Q: The target is ribosomal protein S8 from Naegleria: MLKLKFPIYFFGTFYSSLKNAIIKKNSTFTVYFSSFNLLLSYFLFKKRYFSNIMIFNLLNRSFIHITLNYHEECSSIVNILSFYSKKNIKTVTVSKLRDLSRLERSSFILSTSRGIFNTSDAIINNVGGVILFEIY

The starting design is an 82-residue minibinder: SDELDEAKEELIDVLMQGISAADLDRLRELGDRVESLMKRRLAEAEESGESSEAEVERYRKELEEFQVDMKFVLDQFEQQNQ

Predicted complex (target, then binder):
Amino acid sequence: MLKLKFPIYFFGTFYSSLKNAIIKKNSTFTVYFSSFNLLLSYFLFKKRYFSNIMIFNLLNRSFIHITLNYHEECSSIVNILSFYSKKNIKTVTVSKLRDLSRLERSSFILSTSRGIFNTSDAIINNVGGVILFEIY
Amino acid sequence: SDELDEAKEELIDVLMQGISAADLDRLRELGDRVESLMKRRLAEAEESGESSEAEVERYRKELEEFQVDMKFVLDQFEQQNQ
């Protein structure tokens, strides 16, 4: 569809819903299905930020229903930021990621040519990418 | 646009809210409203005879699919929030 408008669509579908759920401490939230949203949801599920994901249909639209993980022995999301403060879409190199990882306590979530990675994964795989958002 | 389209969009808006912010009773109420409007649309198309057979069948299929899908969604939301 409109992949080149990915950040705007992401705010209206995934980022905004996730941020709202975190702020309100909701146990779940729902987003529209897309290949990107599914990949991002699955990545966050594998990193134990989400405890469950489920796909369902309604009114000829597809959705992803996501359950947040607030269990103290698992990763919990305290907050998320769209990127550094609010600027444009930013691409970063592995070198820059290494610099940022030394100075920050948070993880970036990146879209790379090899898939969705957090900062540590991207450094290990020696690949840069587009910063989607920052997780604390 | 029409009353049915508005009800569909309101249902989607409520569905997209977080569960602790979403009222399951409100979701059920909107689901019932959409279903009633779909039934009215189908009944009007069948009785008037002005709608094509393909259009009547489309309305019937959309109603049946909505009924199945809505029941699944409500069952899942109730289960996951208990």

How does it sit?

A: Every structure and binding outcome here is computed, not measured. Two binder helices lie against the target's strands and an adjoining loop. On helix 1, Ile12, Leu15 and Met16 gather around target Phe63, and Glu9 forms a salt bridge with target Arg61. On helix 3, Phe66, Met70, Phe72, Val73 and Phe77 cover target Met54, Phe56 and Leu58, while Gln80 hydrogen-bonds to target His65. This design is the first reference.

Q: Does L11F+S20R+F66H hurt binding?

A: Yes, predicted binding suffers badly. In the reference, binder Leu11 grazes target Leu58 and Leu59, and Phe66 rests against both. The variant cannot be placed reliably, so its contacts explain nothing.

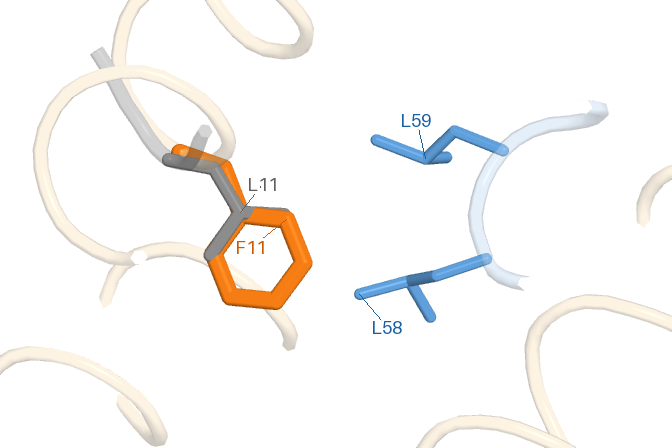
L11F beside target Leu58 and Leu59, with the old side chain gray, the new one orange and target residues blue. The close-ups each come from a single predicted structure, whose polar contacts are dashed; the text follows the consensus of the predictions, so the two can differ.

Q: Can I12A+A21P+F77L be regarded as beneficial?

A: No, it is predicted to be highly detrimental. Binder Ala12 hardly reaches target Leu59, Arg61 and Phe63, which isoleucine covered, and Leu77 keeps target His65 but loses Phe56. Pro21 lies outside the interface. Lost hydrophobic contact is a plausible cause.

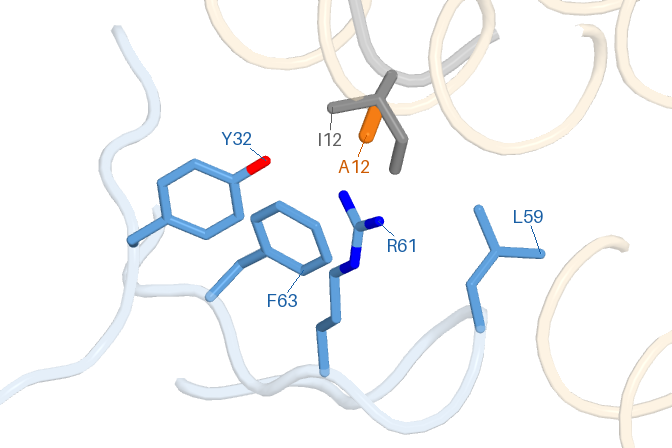
I12A with target Tyr32, Leu59, Arg61 and Phe63.

Q: Any binding benefit from E9W+M16Q+Q80V?

A: None, it is a predicted liability. Binder Trp9 touches target Arg61 without a salt bridge, and Val80 gives up the hydrogen bond to target His65. Of methionine's target partners, Thr30, Val31, Tyr32 and Phe63, polar Gln16 retains only Tyr32. Any of these losses could matter.

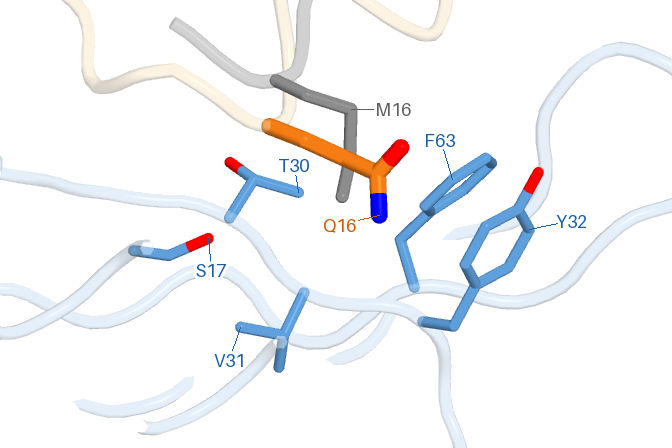
M16Q with target Thr30, Val31, Tyr32 and Phe63.

Q: What is the expected outcome of M16F+S20G+V73I?

A: Likely comparable to the reference. Binder Phe16 covers the same patch as methionine, Ile73 adds target Leu58 to its Phe56 contact, and Gly20 stays clear. The extra contact brings no evident gain.

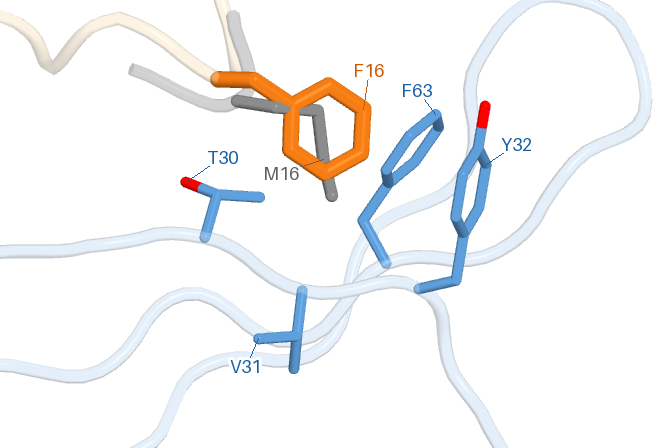
M16F with target Thr30, Val31, Tyr32 and Phe63.

Q: Does S20P+M38L+F72K weaken binding?

A: No, it is essentially neutral in the prediction. Binder Pro20 skims target Ser27, and Leu38 drops a faint contact with target Leu59. Lys72 loses phenylalanine's contacts with target Met54 and Phe56, suggesting that ring is dispensable.

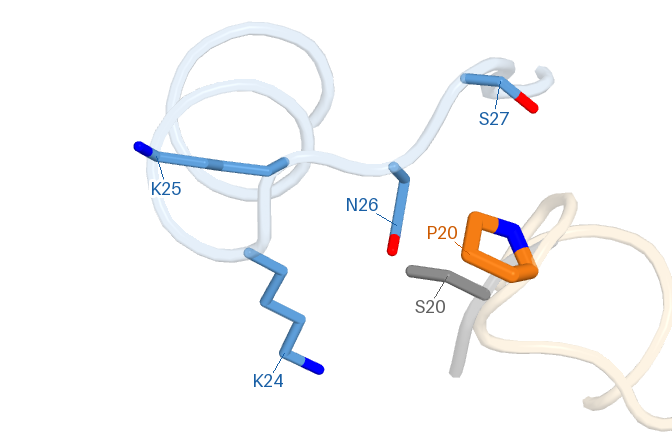
S20P near target Lys24, Lys25, Asn26 and Ser27.

Q: Would I19V+S20R+F66Y count as beneficial?

A: No, its predicted effect is inconsequential. Binder Tyr66 preserves the ring contact with target Leu58 and Leu59. In the binder's loop, Val19 remains marginal and Arg20 reaches target Asn26, apparently to little effect.

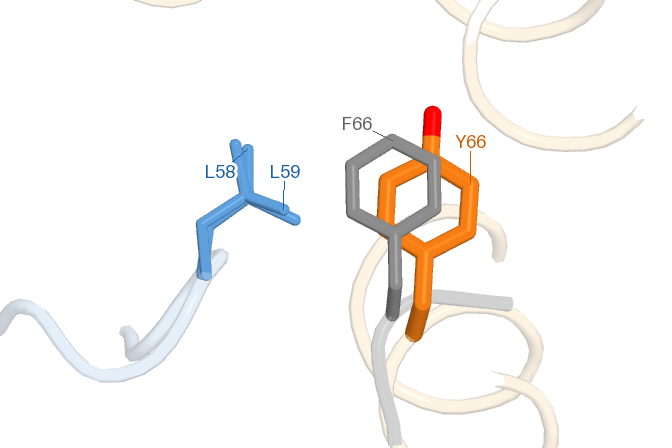
F66Y with target Leu58 and Leu59.

Q: Anything gained from I19L+D69Q+V73A?

A: No predicted benefit, no harm. Binder Leu19 stays peripheral, Gln69 keeps aspartate's contacts with target Asn57 and Leu58, and even small Ala73 still meets target Phe56. Binder Gln80 shifts its hydrogen bond from target His65 to Thr67.

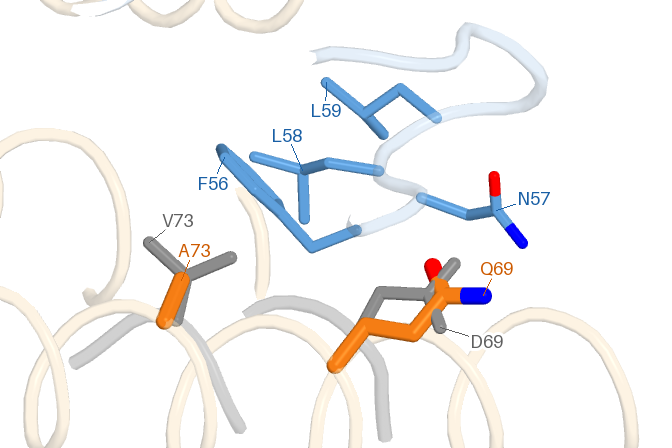
D69Q+V73A with target Phe56, Asn57, Leu58 and Leu59.

Q: How should I19H+D69I+M70F compare with the reference?

A: Binding is likely impaired. Binder His19 gains a hydrogen bond to target Thr28, and Ile69 and Phe70 keep their predecessors' partners, but Phe72 loses target Phe56. A bulkier ring against target Leu58 might disturb helix 3, though the contacts give no clear explanation.

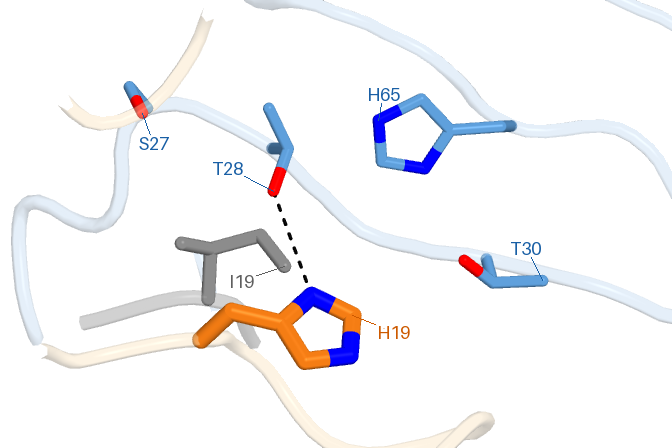
I19H with target Ser27, Thr28, Thr30 and His65.

Q: Does binding suffer with K8R+I19V+F66L?

A: No, the prediction is about level. Binder Arg8 lies against target Leu59 as lysine did, and Val19 only brushes target Thr28. Leu66 loosens contact with target Leu58 and Leu59, so an aromatic ring seems optional there.

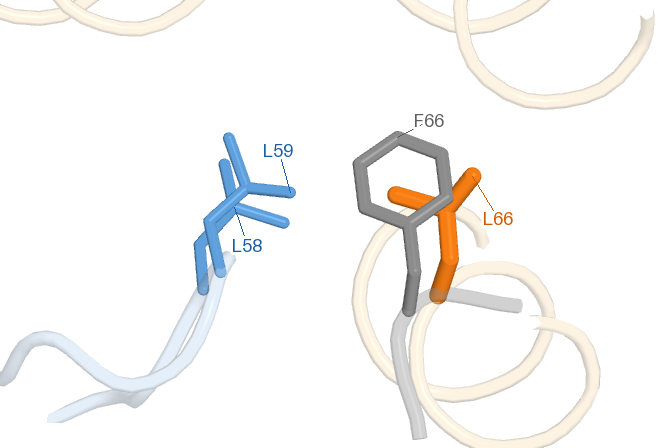
F66L with target Leu58 and Leu59.

Q: Is M38V+Q76L+F77N beneficial?

A: No, it is modelled as making little difference. Binder Val38 lets go of target Leu59, and Asn77 loses target Phe56 and only grazes His65. Leu76 keeps target Met54 and adds His65, which may compensate.

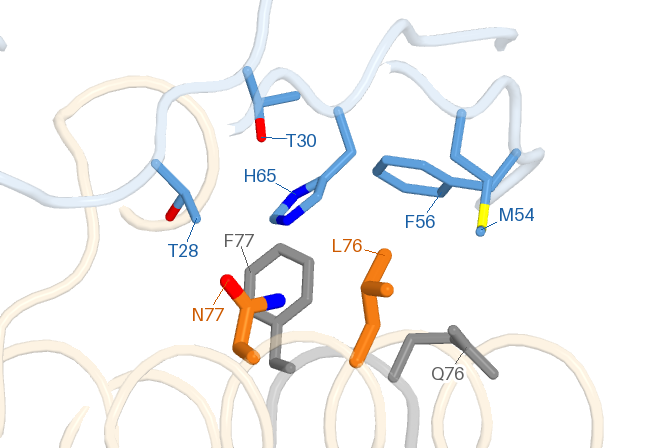
Q76L+F77N with target Thr28, Thr30, Met54, Phe56 and His65.

Q: Any benefit from L11W+M16S+V73Y?

A: None, it is a severe predicted liability, and no trustworthy binding arrangement emerges. Binder Trp11 and Tyr73 may crowd the interface near target Leu58 and Phe56, while Ser16 is probably too small and polar to cover target Phe63. Their effects cannot be separated.

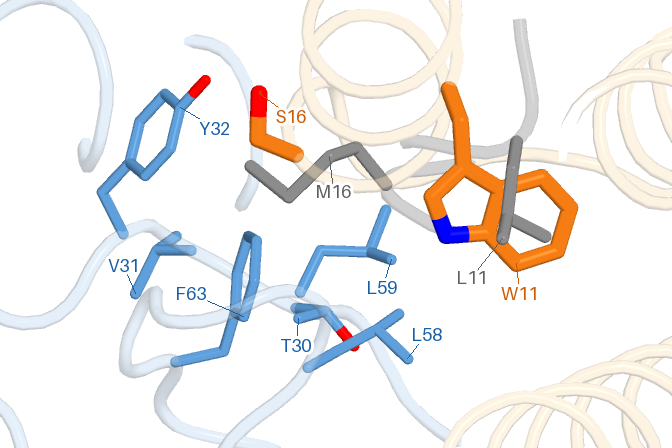
L11W+M16S with target Thr30, Val31, Tyr32, Leu58, Leu59 and Phe63.

Q: What is expected of I19H+Q80M+N81Y?

A: Likely improved binding, making it the new reference. Binder Met80 trades the hydrogen bond to target His65 for contact with both Met54 and His65. Tyr81 hydrogen-bonds to target Thr28, where asparagine had no steady partner, and His19 settles against target Asn26. Longer side chains ending helix 3 plausibly extend the interface, though no single substitution earns the credit.

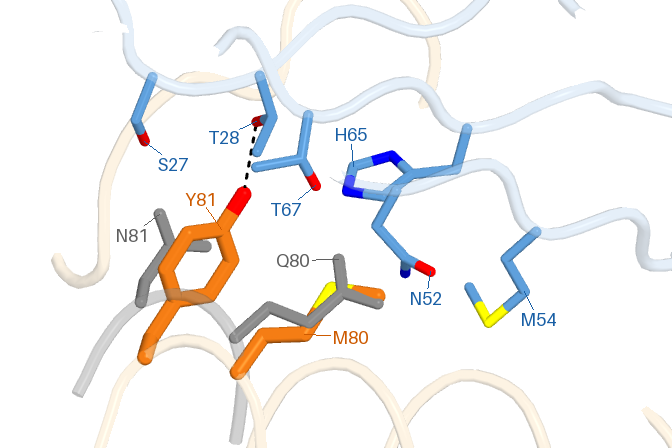
Q80M+N81Y with target Thr28, Met54, His65 and Thr67.

Q: Does L15V+M16F+G18I hurt binding?

A: No, it is predicted to help, and all three substitutions carry into the reference. Binder Val15 and Phe16 keep their predecessors' partners, including target Phe63. The backbone of binder Ile18 hydrogen-bonds to target Thr28, which glycine only grazed. Binder His19 now bonds to that threonine's backbone, and Tyr81 to target His65. Since M16F appeared in a neutral variant, a better-seated loop is a reasonable explanation.

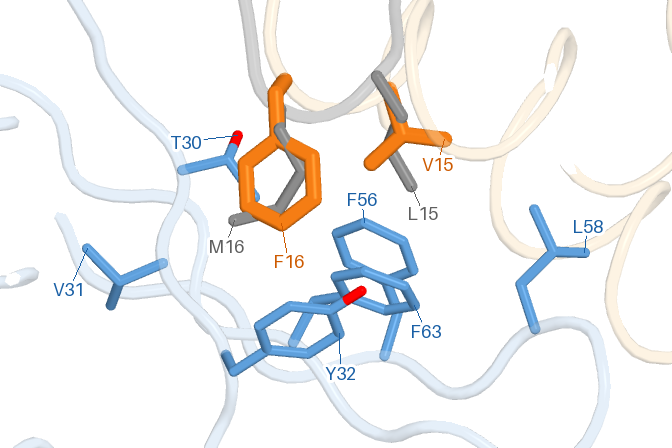
L15V+M16F with target Thr30, Val31, Tyr32, Phe56 and Phe63.

Q: Can E6R+M70I+F72Y be considered beneficial?

A: No, the computed outcome is about the same. Binder Arg6 has no target partner, Ile70 keeps target Leu58, and Tyr72 keeps target Phe56. Binder Glu9 loses its salt bridge to target Arg61, so that pairing looks nonessential.

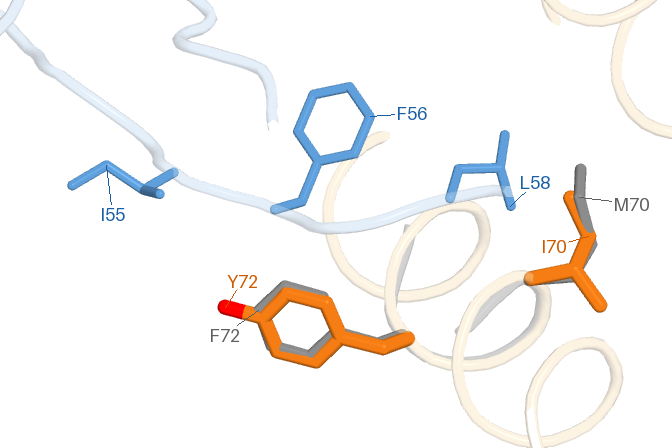
M70I+F72Y with target Ile55, Phe56 and Leu58.

Q: Any advantage in K8E+K61R+M70I?

A: Neither gain nor loss is predicted. Binder Glu8 meets target Leu59 despite the reversed charge, presumably through its carbon chain. The binder's own Arg61 stays off the target, and Ile70 again touches target Leu58.

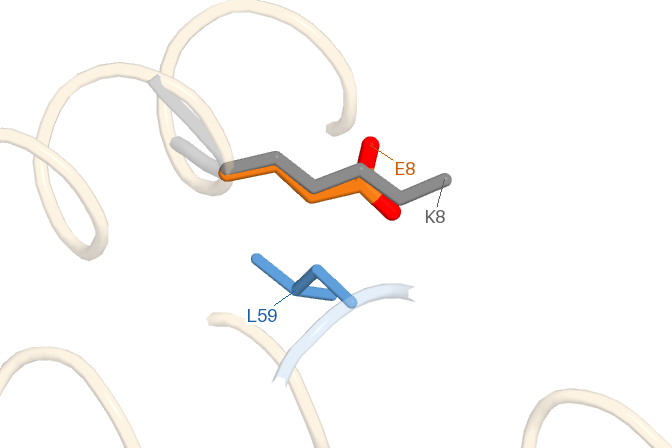
K8E with target Leu59.

Q: What outcome is expected for K8R+F66H+Q76E?

A: Likely on a par with the reference. Binder Arg8 retains target Leu59 and Glu76 retains target Met54, while His66 only skims target Leu58 and Leu59. With F66H tolerated here and S20R earlier, L11F becomes the main suspect in the first variant, although the backgrounds differ.

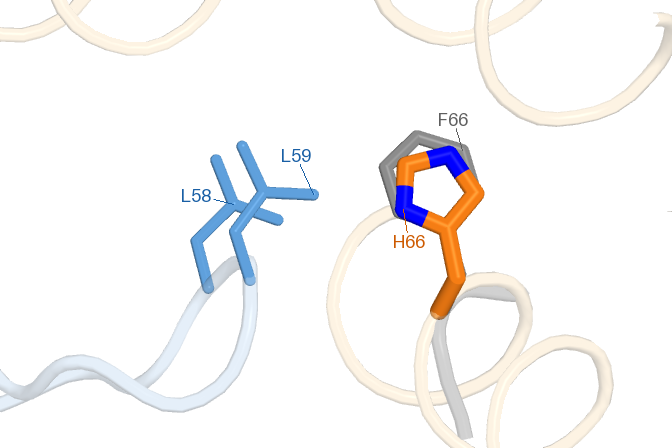
F66H with target Leu58 and Leu59.

Q: Which design is best overall?

A: The one carrying L15V+M16F+G18I+I19H+Q80M+N81Y, with a confidently modelled interface and far better predicted binding than the start: SDELDEAKEELIDVVFQIHSAADLDRLRELGDRVESLMKRRLAEAEESGESSEAEVERYRKELEEFQVDMKFVLDQFEQMYQ

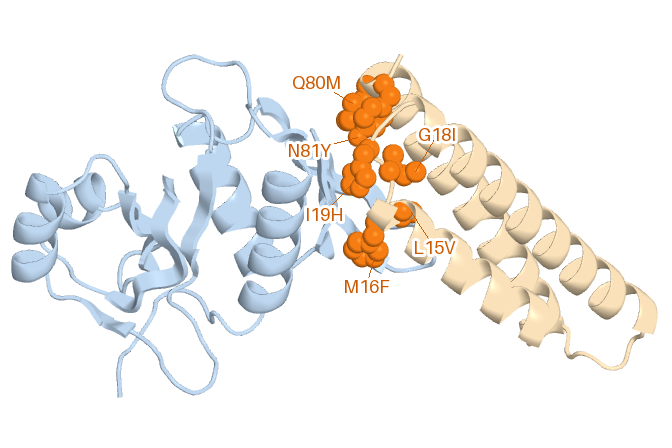
The final complex, with the target pale blue, the binder pale orange and side chains that differ from the start as orange spheres.

Q: What does this target want from a binder?

A: The predictions favor hydrophobic coverage of target Phe56, Leu58, Leu59 and Phe63, with hydrogen bonds at the edge. On binder helix 1, that means Leu11, Ile12, leucine or valine at 15, and methionine or phenylalanine at 16. The improved designs also surround target Thr28, Met54 and His65 with binder Ile18, His19, Met80 and Tyr81, combining nonpolar contact with backbone and side-chain hydrogen bonds. Binder positions 8, 20, 66, 72 and 76 look permissive.

The predictions discourage large aromatics at binder position 11, alanine at 12 and polar residues at 16, and suggest caution with rings at 70 and 73. Each warning is an inference from substitutions made in combination.